Substitutions in a minibinder against a translation elongation factor-like protein

The target is a translation elongation factor-like protein from Candidatus Diapherotrites archaeon, and the sequence shown may be one domain of it: MDTENVVVEVGEVYNIKGIGIVIGAKIINGVLKPSMKASINGKNAIVRIIEDRGLKLLQARTGENVAVNLYGIERQDIQKGSQIEFT
The starting binder is a 65-residue minibinder: MSEKEKREVQAVKNDTMKIIRKHAPDANDADIIERIKYVAFQNRVPATPENVQATLELVKKALAQ

The two are predicted to dock like this:
């Protein structure tokens, strides 16, 4: 059973018309992948796309800074500087 | 602006224009600014008020053509 949690630190939060919520994220622990989920403010945030400098990534490893498009949440649900645990 | 900052602003403007053209020209200024900040992040360019405003002006000029 894979119990390793993925933790990211939120940098800037963007709300981009046509795309939705995107965060600048530093991976603190684990490996972030599309389809992973987090409970944020009682909502289920889902990773849609991970990008680095315009390139779509299959994953982001600890130490990387990436753009993460999240579905299912609003800008006010996420705060700059917070940490989010994905599963 | 320094020559480095001018090159950075131009790169951010070019990438921002690609996104806007793909997503239709109905974006208002606030939507364009948010995209500029996001593109600056992707390009590792500081999103200072000066850089954002300079980029916005270039984007709006290009859209008017």
């Amino acid at each position: 059973m894979d119990t390793e949690n993925v933790v990211v630190e939120v940098g800037e939060v963007y709300n981009i018309k046509g795309i939705g919520i995107v965060i600048g994220a530093k991976i603190i622990n684990g490996v972030l992948k599309p389809s992973m989920k987090a409970s944020i403010n009682g909502k289920n945030a889902i990773v849609r796309i991970i990008e680095d400098r315009g390139l779509k990534l299959l994953q982001a490893r600890t130490g990387e800074n990436v753009a993460v498009n999240l579905y299912g949440i609003e800008r006010q649900d996420i705060q700059k500087g917070s940490q989010i645990e994905f599963t | 602006m320094s020559e480095k900052e001018k090159r950075e602003v131009q790169a951010v403007k070019n990438d921002t224009m690609k996104i806007i053209r793909k997503h239709a020209p109905d974006a208002n200024d606030a939507d364009i600014i948010e995209r500029i900040k996001y593109v600056a992040f992707q390009n590792r360019v500081p999103a200072t008020p000066e850089n954002v405003q300079a980029t916005l002006e270039l984007v709006k000029k290009a859209l008017a053509q």
Every structure and every verdict on binding here comes from computation; nothing was measured at the bench.

Step 1 makes three substitutions in the binder: alanine in place of Asp26, in a loop, and tryptophan in place of Tyr38 and tyrosine in place of Gln42, both on the second helix. The variant is less likely to bind, by the model, so the starting design remains the baseline. In that baseline, Asp26 forms a salt bridge with the target's Lys17. Tyr38 lies against the target's Tyr14, Ile16, Val22 and Ala67 and hydrogen-bonds to its Glu51, which Gln42 also reaches. The variant has no reliably modelled placement, so its new contacts can't be read. One likely factor is that alanine has no charge to offer Lys17, but the three changes can't be separated.

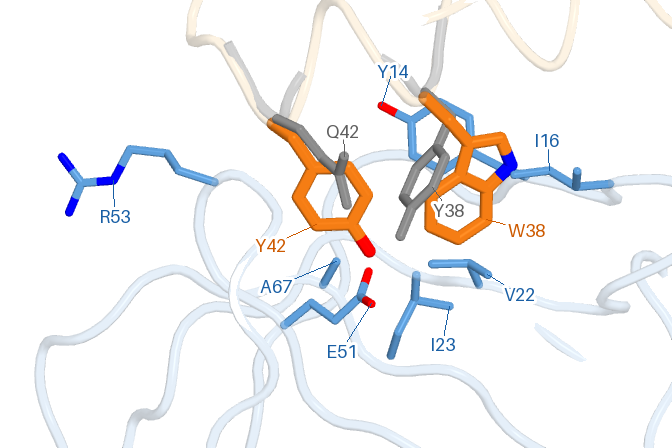
Tryptophan in place of Tyr38 and tyrosine in place of Gln42, with the old side chains in gray, the new ones in orange and the target's residues, including Tyr14, Ile16, Glu51 and Ala67, in blue. Each close-up shows one of several predicted models, with close polar atoms joined by dashes; the discussion ignores those that don't recur across predictions.

Step 2 puts lysine in place of Tyr38 and histidine in place of Phe41, its neighbor on the second helix. This pair scores below the baseline, which stays as it was. Phe41 normally sits against the target's Tyr14, Gly24, Val66 and Ala67, next to the patch Tyr38 covers. With both replaced, the model no longer places the complex with confidence. Presumably a charged lysine and a more polar histidine suit this largely greasy surface poorly, though the step doesn't say which one costs more.

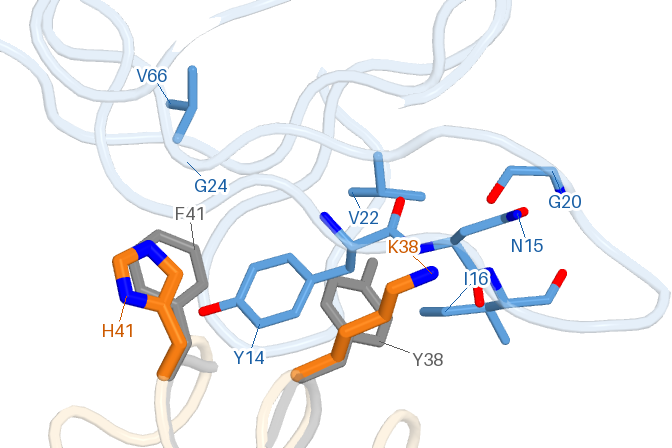
Lysine in place of Tyr38 and histidine in place of Phe41, drawn with the target's Tyr14, Ile16, Val22, Gly24 and Val66 among others.

Step 3 substitutes leucine for Asp26 and tyrosine for Asp31, the latter on the second helix. The two together are predicted to destabilize the complex, and the baseline is kept. Both aspartates are near the target's Lys17: Asp26 pairs with it through a salt bridge, while Asp31 only rests against it. No dependable arrangement comes out for the variant. Removing two negative charges from around a lysine is a plausible cause, with the shares of each unknown.

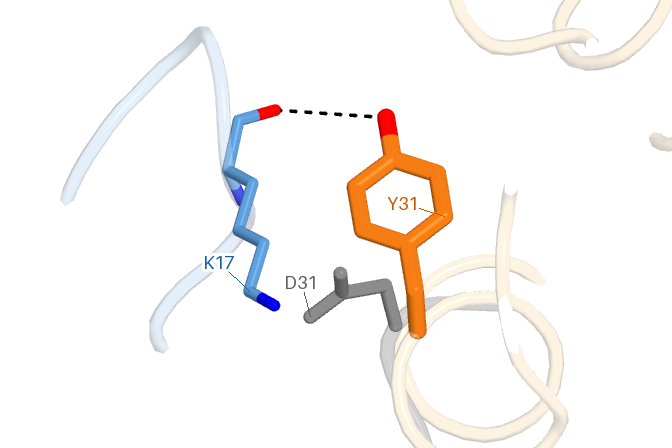
Tyrosine in place of Asp31, drawn with the target's Lys17.

Step 4 places arginine at His23, on the first helix, and glutamate at Asp31. Now the modelled interaction gets much stronger, and this double variant becomes the baseline. Neither His23 nor its arginine replacement holds a steady contact with the target. Glu31, however, still lies against the target's Lys17 and adds a salt bridge to it. Glutamate keeps aspartate's charge on a longer side chain, which may be what lets it pair with the lysine. The contacts point to Glu31, but the arginine was never tested apart from it.

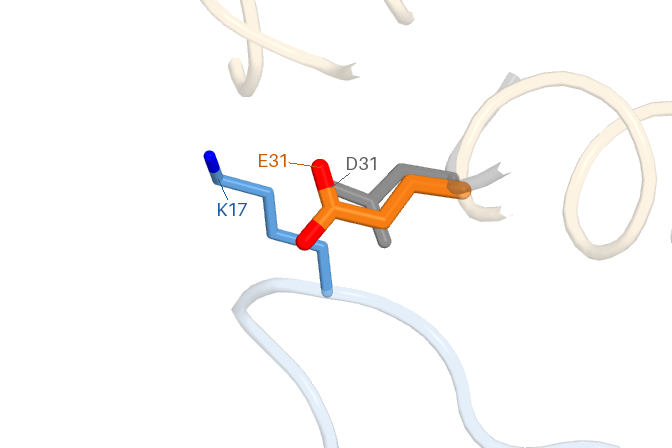
Glutamate in place of Asp31, drawn with the target's Lys17.

Step 5 swaps in phenylalanine for Glu34 and tryptophan for Phe41, both on the second helix. The result scores far below the baseline, which is unchanged. Glu34 had been making a salt bridge with the target's Arg75 and a hydrogen bond to the backbone of its Asn15, while Phe41 covered the greasy patch around Tyr14. The variant's placement can't be trusted. Phenylalanine cannot answer Arg75's charge, which probably hurts; whether the larger tryptophan also does harm is left open.

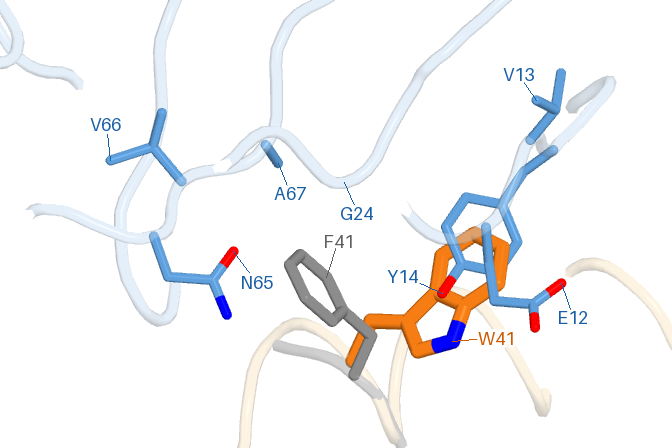
Tryptophan in place of Phe41, drawn with the target's Tyr14, Gly24, Val66 and Ala67 among others.

Step 6 is a single substitution, glutamate in place of Ala62 on the third helix. By the model this variant is much less likely to bind, and the baseline stands. Position 62 has no steady contact with the target before or after. The one recorded loss is elsewhere, where the binder's Ala24 no longer rests on the target's Lys17. That is a small change beside so large a drop, so the contacts don't really explain it.

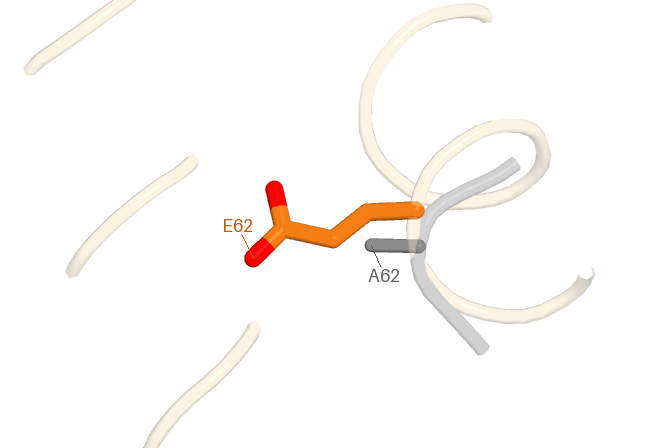
Glutamate in place of Ala62, with no target residue close enough to be drawn.

Step 7 is another single change, isoleucine in place of Arg35 on the second helix. It is predicted to stabilize the complex by a large margin, and it joins the baseline. Arg35 had lain along the target's Ile16 and hydrogen-bonded to the backbone of Lys17. Isoleucine gives up that hydrogen bond and makes only slight contact with Ile16. Meanwhile the binder's Arg23 settles against the target's Gly18, and Gln42 gains a hydrogen bond to the backbone of Gly54. A greasy side chain may simply suit Ile16 better than a charged one, though the direct contacts alone would not have foretold the gain.

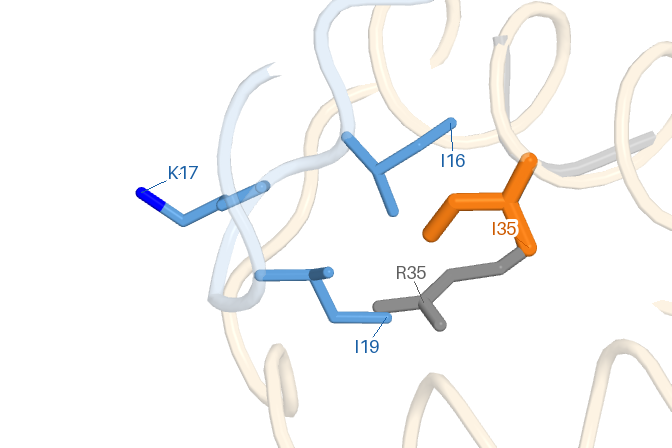
Isoleucine in place of Arg35, drawn with the target's Ile16, Lys17 and Ile19.

Step 8 combines methionine in place of Arg23, glutamate in place of Lys37 and glutamate in place of Arg44, which sits in the loop after the second helix. The modelled interaction gets far weaker, and the baseline holds. Arg23 had been lying on the target's Gly18 and Ile19, and Lys37 only grazed Tyr14. Arg44 was busier, with a salt bridge to the target's Asp52, contact with Arg53 and a hydrogen bond to the backbone of Asn65. The new complex isn't placed with confidence. Glutamate at 44 would set a negative charge near Asp52's own, a likely source of repulsion, but three changes share the blame.

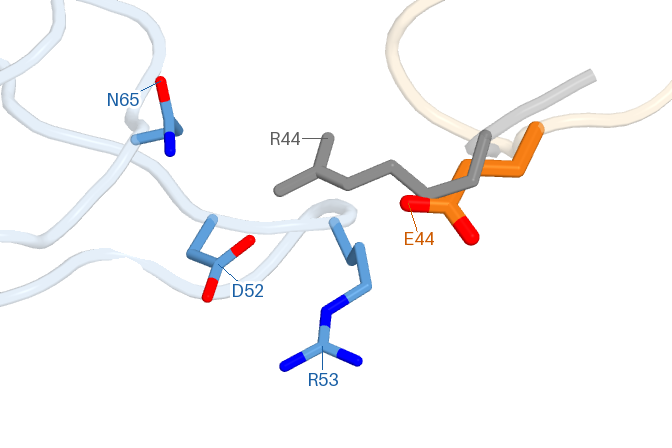
Glutamate in place of Arg44, drawn with the target's Asp52, Arg53 and Asn65.

Step 9 tests tyrosine in place of Glu34 on its own. The variant scores far below the baseline, which is retained. With nothing else altered, the drop belongs to this substitution. The model finds no trustworthy placement once the glutamate is gone. Tyrosine is polar but normally uncharged, so it can't replace the salt bridge to the target's Arg75, and that is the likeliest reason.

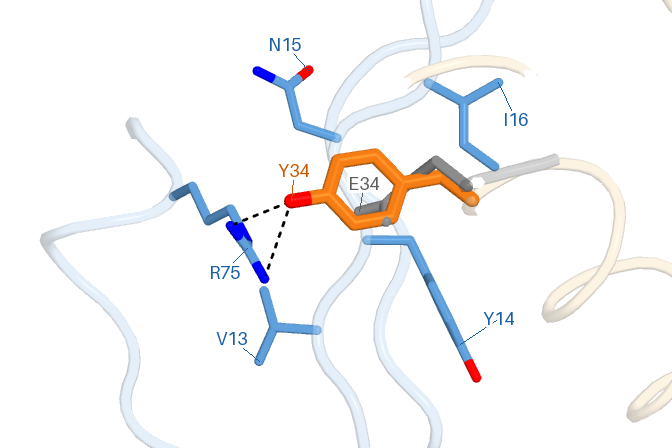
Tyrosine in place of Glu34, drawn with the target's Tyr14, Asn15, Ile16 and Arg75 among others.

Step 10 introduces isoleucine twice, in place of Glu31 and in place of Arg44. Together they are predicted to destabilize the complex severely, and the baseline is not replaced. Glu31 had its salt bridge with the target's Lys17, and Arg44 had its own with Asp52. Isoleucine can form neither, and the model loses its confident placement. The missing charges are a reasonable explanation, without showing which loss matters more.

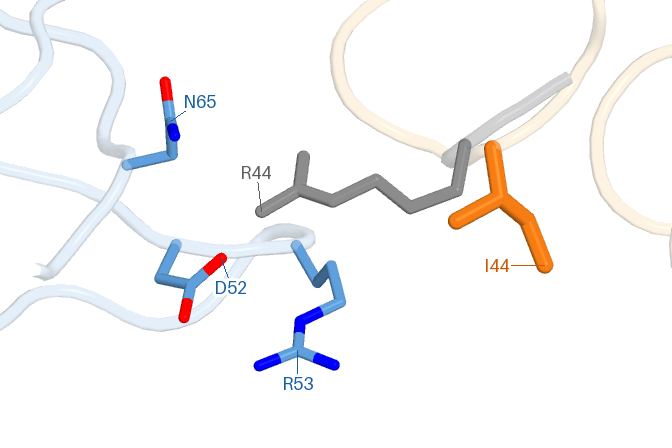
Isoleucine in place of Arg44, drawn with the target's Asp52, Arg53 and Asn65.

Step 11 substitutes glutamine for Glu31 and serine for Glu34. This variant is far less likely to bind, by the model, so the baseline carries on. Both new residues are polar, yet neither has a charge to set against the target's Lys17 or Arg75. Again no reliable placement results. It seems that polarity without charge is not enough here, at least when both glutamates go at once.

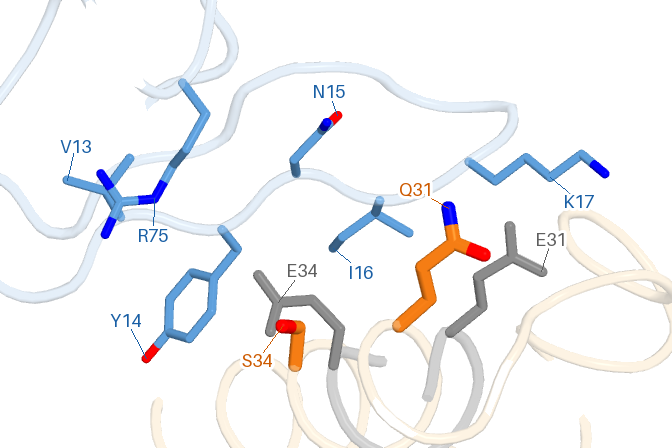
Serine in place of Glu34 and glutamine in place of Glu31, drawn with the target's Asn15, Lys17 and Arg75 among others.

Step 12 puts tyrosine in place of Arg23 and histidine in place of Gln42. It scores far below the baseline, which remains in force. This time the complex is placed well enough to compare. Tyr23 still covers the target's Gly18 and Ile19. His42 keeps hydrogen bonds to Glu51 and to the backbone of Gly54, but not the one Gln42 made to the backbone of Arg53. Nearby, the binder's Phe41 loses Val66, and Arg44 loses its hydrogen bond to the backbone of Asn65. Those losses cluster around position 42, which hints at histidine as the poorer fit without proving it.

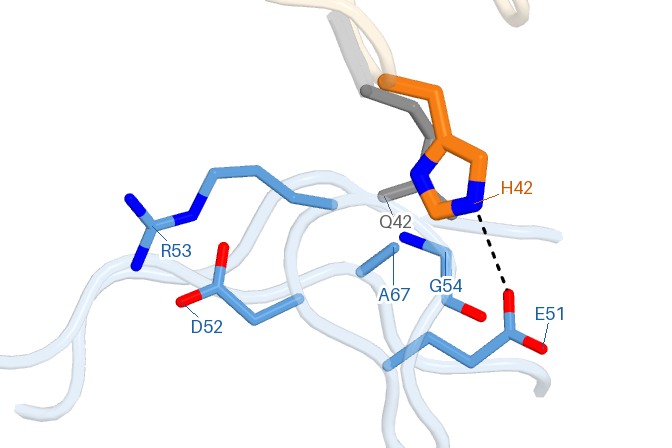
Histidine in place of Gln42, drawn with the target's Glu51, Asp52, Arg53, Gly54 and Ala67.

Step 13 makes three substitutions: histidine in place of Arg23, which restores the starting residue, threonine in place of Val39 on the second helix, and glutamate in place of Ala62. The modelled interaction gets stronger, and all three enter the baseline. His23 covers the target's Gly18 and Ile19 as the arginine did, while positions 39 and 62 touch nothing steadily. Ile35 now rests properly on Ile16, though Phe41 gives up Val66. The contacts give no clear cause. Glutamate at 62 did badly alone in step 6, so its effect appears to depend on the rest of the design.

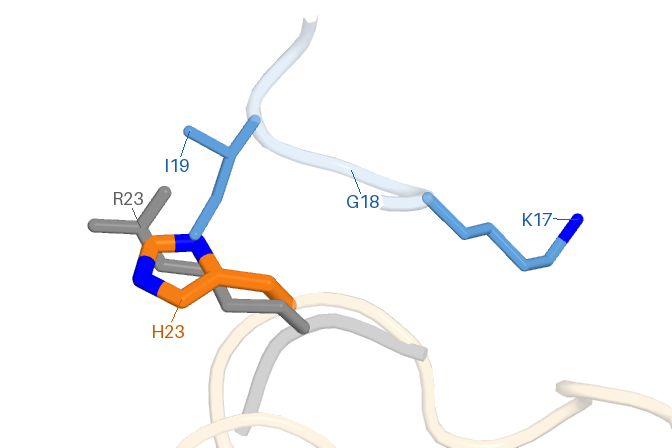
Histidine in place of Arg23, drawn with the target's Lys17, Gly18 and Ile19.

Step 14 changes three second-helix residues: leucine in place of Glu34, valine in place of Ile35 and tryptophan in place of Phe41. The variant is predicted to bind far less well, leaving the baseline untouched. No confident arrangement survives. Leucine, like the other replacements tried at 34, has no negative charge for the target's Arg75, which is probably part of the problem. The valine and tryptophan can't be judged from this mixture.

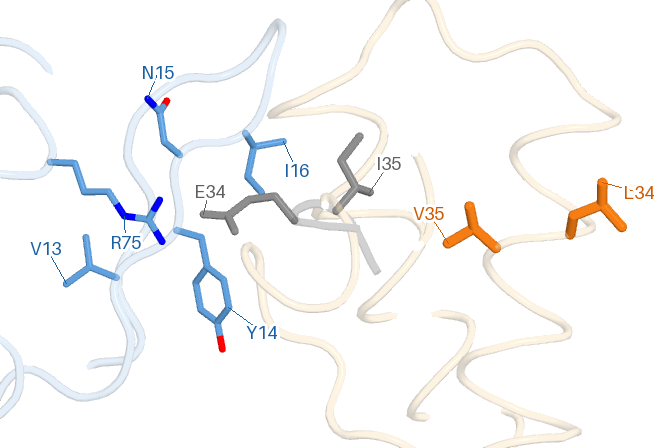
Leucine in place of Glu34 and valine in place of Ile35, drawn with the target's Asn15, Ile16 and Arg75 among others.

Step 15 tries phenylalanine in place of Arg44, alone. This is predicted to destabilize the complex strongly, and the baseline stays. Phe44 still lies on the target's Arg53, but the salt bridge to Asp52 and the hydrogen bond to the backbone of Asn65 are gone. Phe41 also loses Ala67, and Gln42 its hydrogen bond to the backbone of Gly54. An uncharged ring cannot pair with Asp52, which probably accounts for much of the drop.

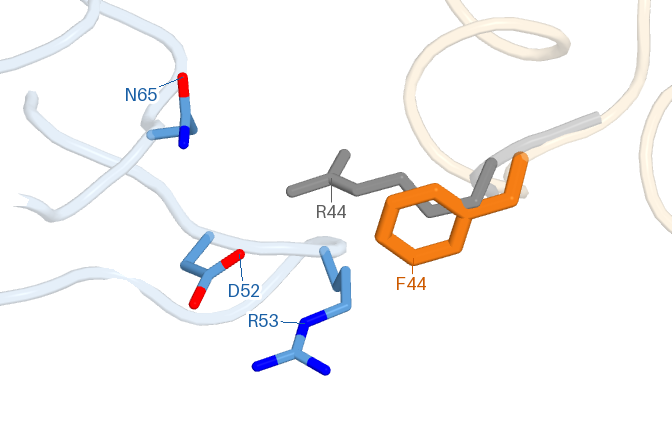
Phenylalanine in place of Arg44, drawn with the target's Asp52, Arg53 and Asn65.

Step 16 replaces Lys61, on the third helix, with alanine. The score is essentially level with the baseline, so the baseline is kept. Neither side chain has a steady contact with the target, which fits the lack of effect.

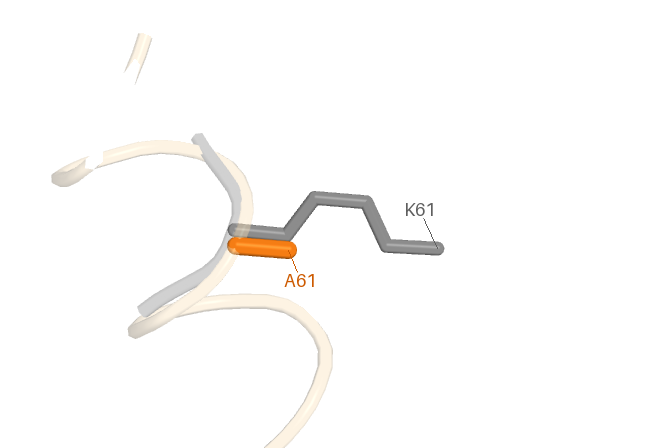
Alanine in place of Lys61, with no target residue close enough to be drawn.

The best design overall is the one from step 13, predicted to be far better than the start. It carries Glu31, Ile35, Thr39 and Glu62, with His23 as it was originally: MSEKEKREVQAVKNDTMKIIRKHAPDANDAEIIEIIKYTAFQNRVPATPENVQATLELVKKELAQ

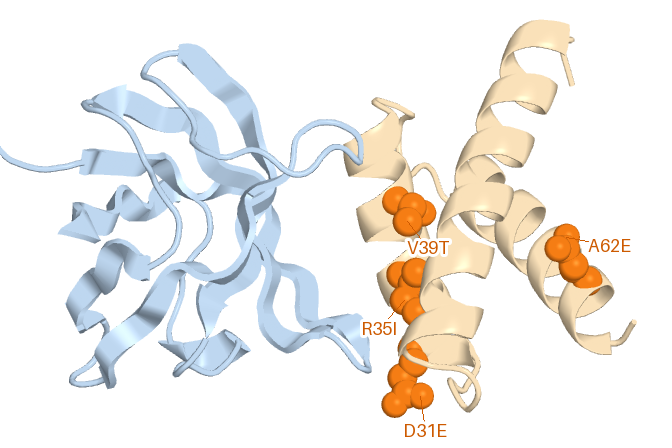
The whole final complex, with the target in pale blue, the binder in pale orange and the side chains that differ from the start as orange spheres.

What the predictions favor for this target is a second helix with a greasy middle and well-placed charges around it. Position 34 wants a glutamate facing the target's Arg75; every uncharged replacement fails, tyrosine even on its own. Position 44 wants an arginine for Asp52, since phenylalanine alone fails there, and glutamate and isoleucine fail in combinations. Position 31 favors glutamate, opposite Lys17, though it was never tested alone. Position 35 favors isoleucine over arginine beside Ile16, a clean single comparison.

Tyr38 and Phe41 cover the greasy surface around Tyr14, and Gln42 hydrogen-bonds to Glu51 and nearby backbone. Keeping all three is the cautious choice, because their replacements fail only in company. Position 23 tolerates histidine, and arginine appeared in improved designs too. Away from the contacts, alanine at 61 is neutral, while glutamate at 62 depends on its background and needs retesting. Above all, the model advises against removing the charges that face Arg75 and Asp52.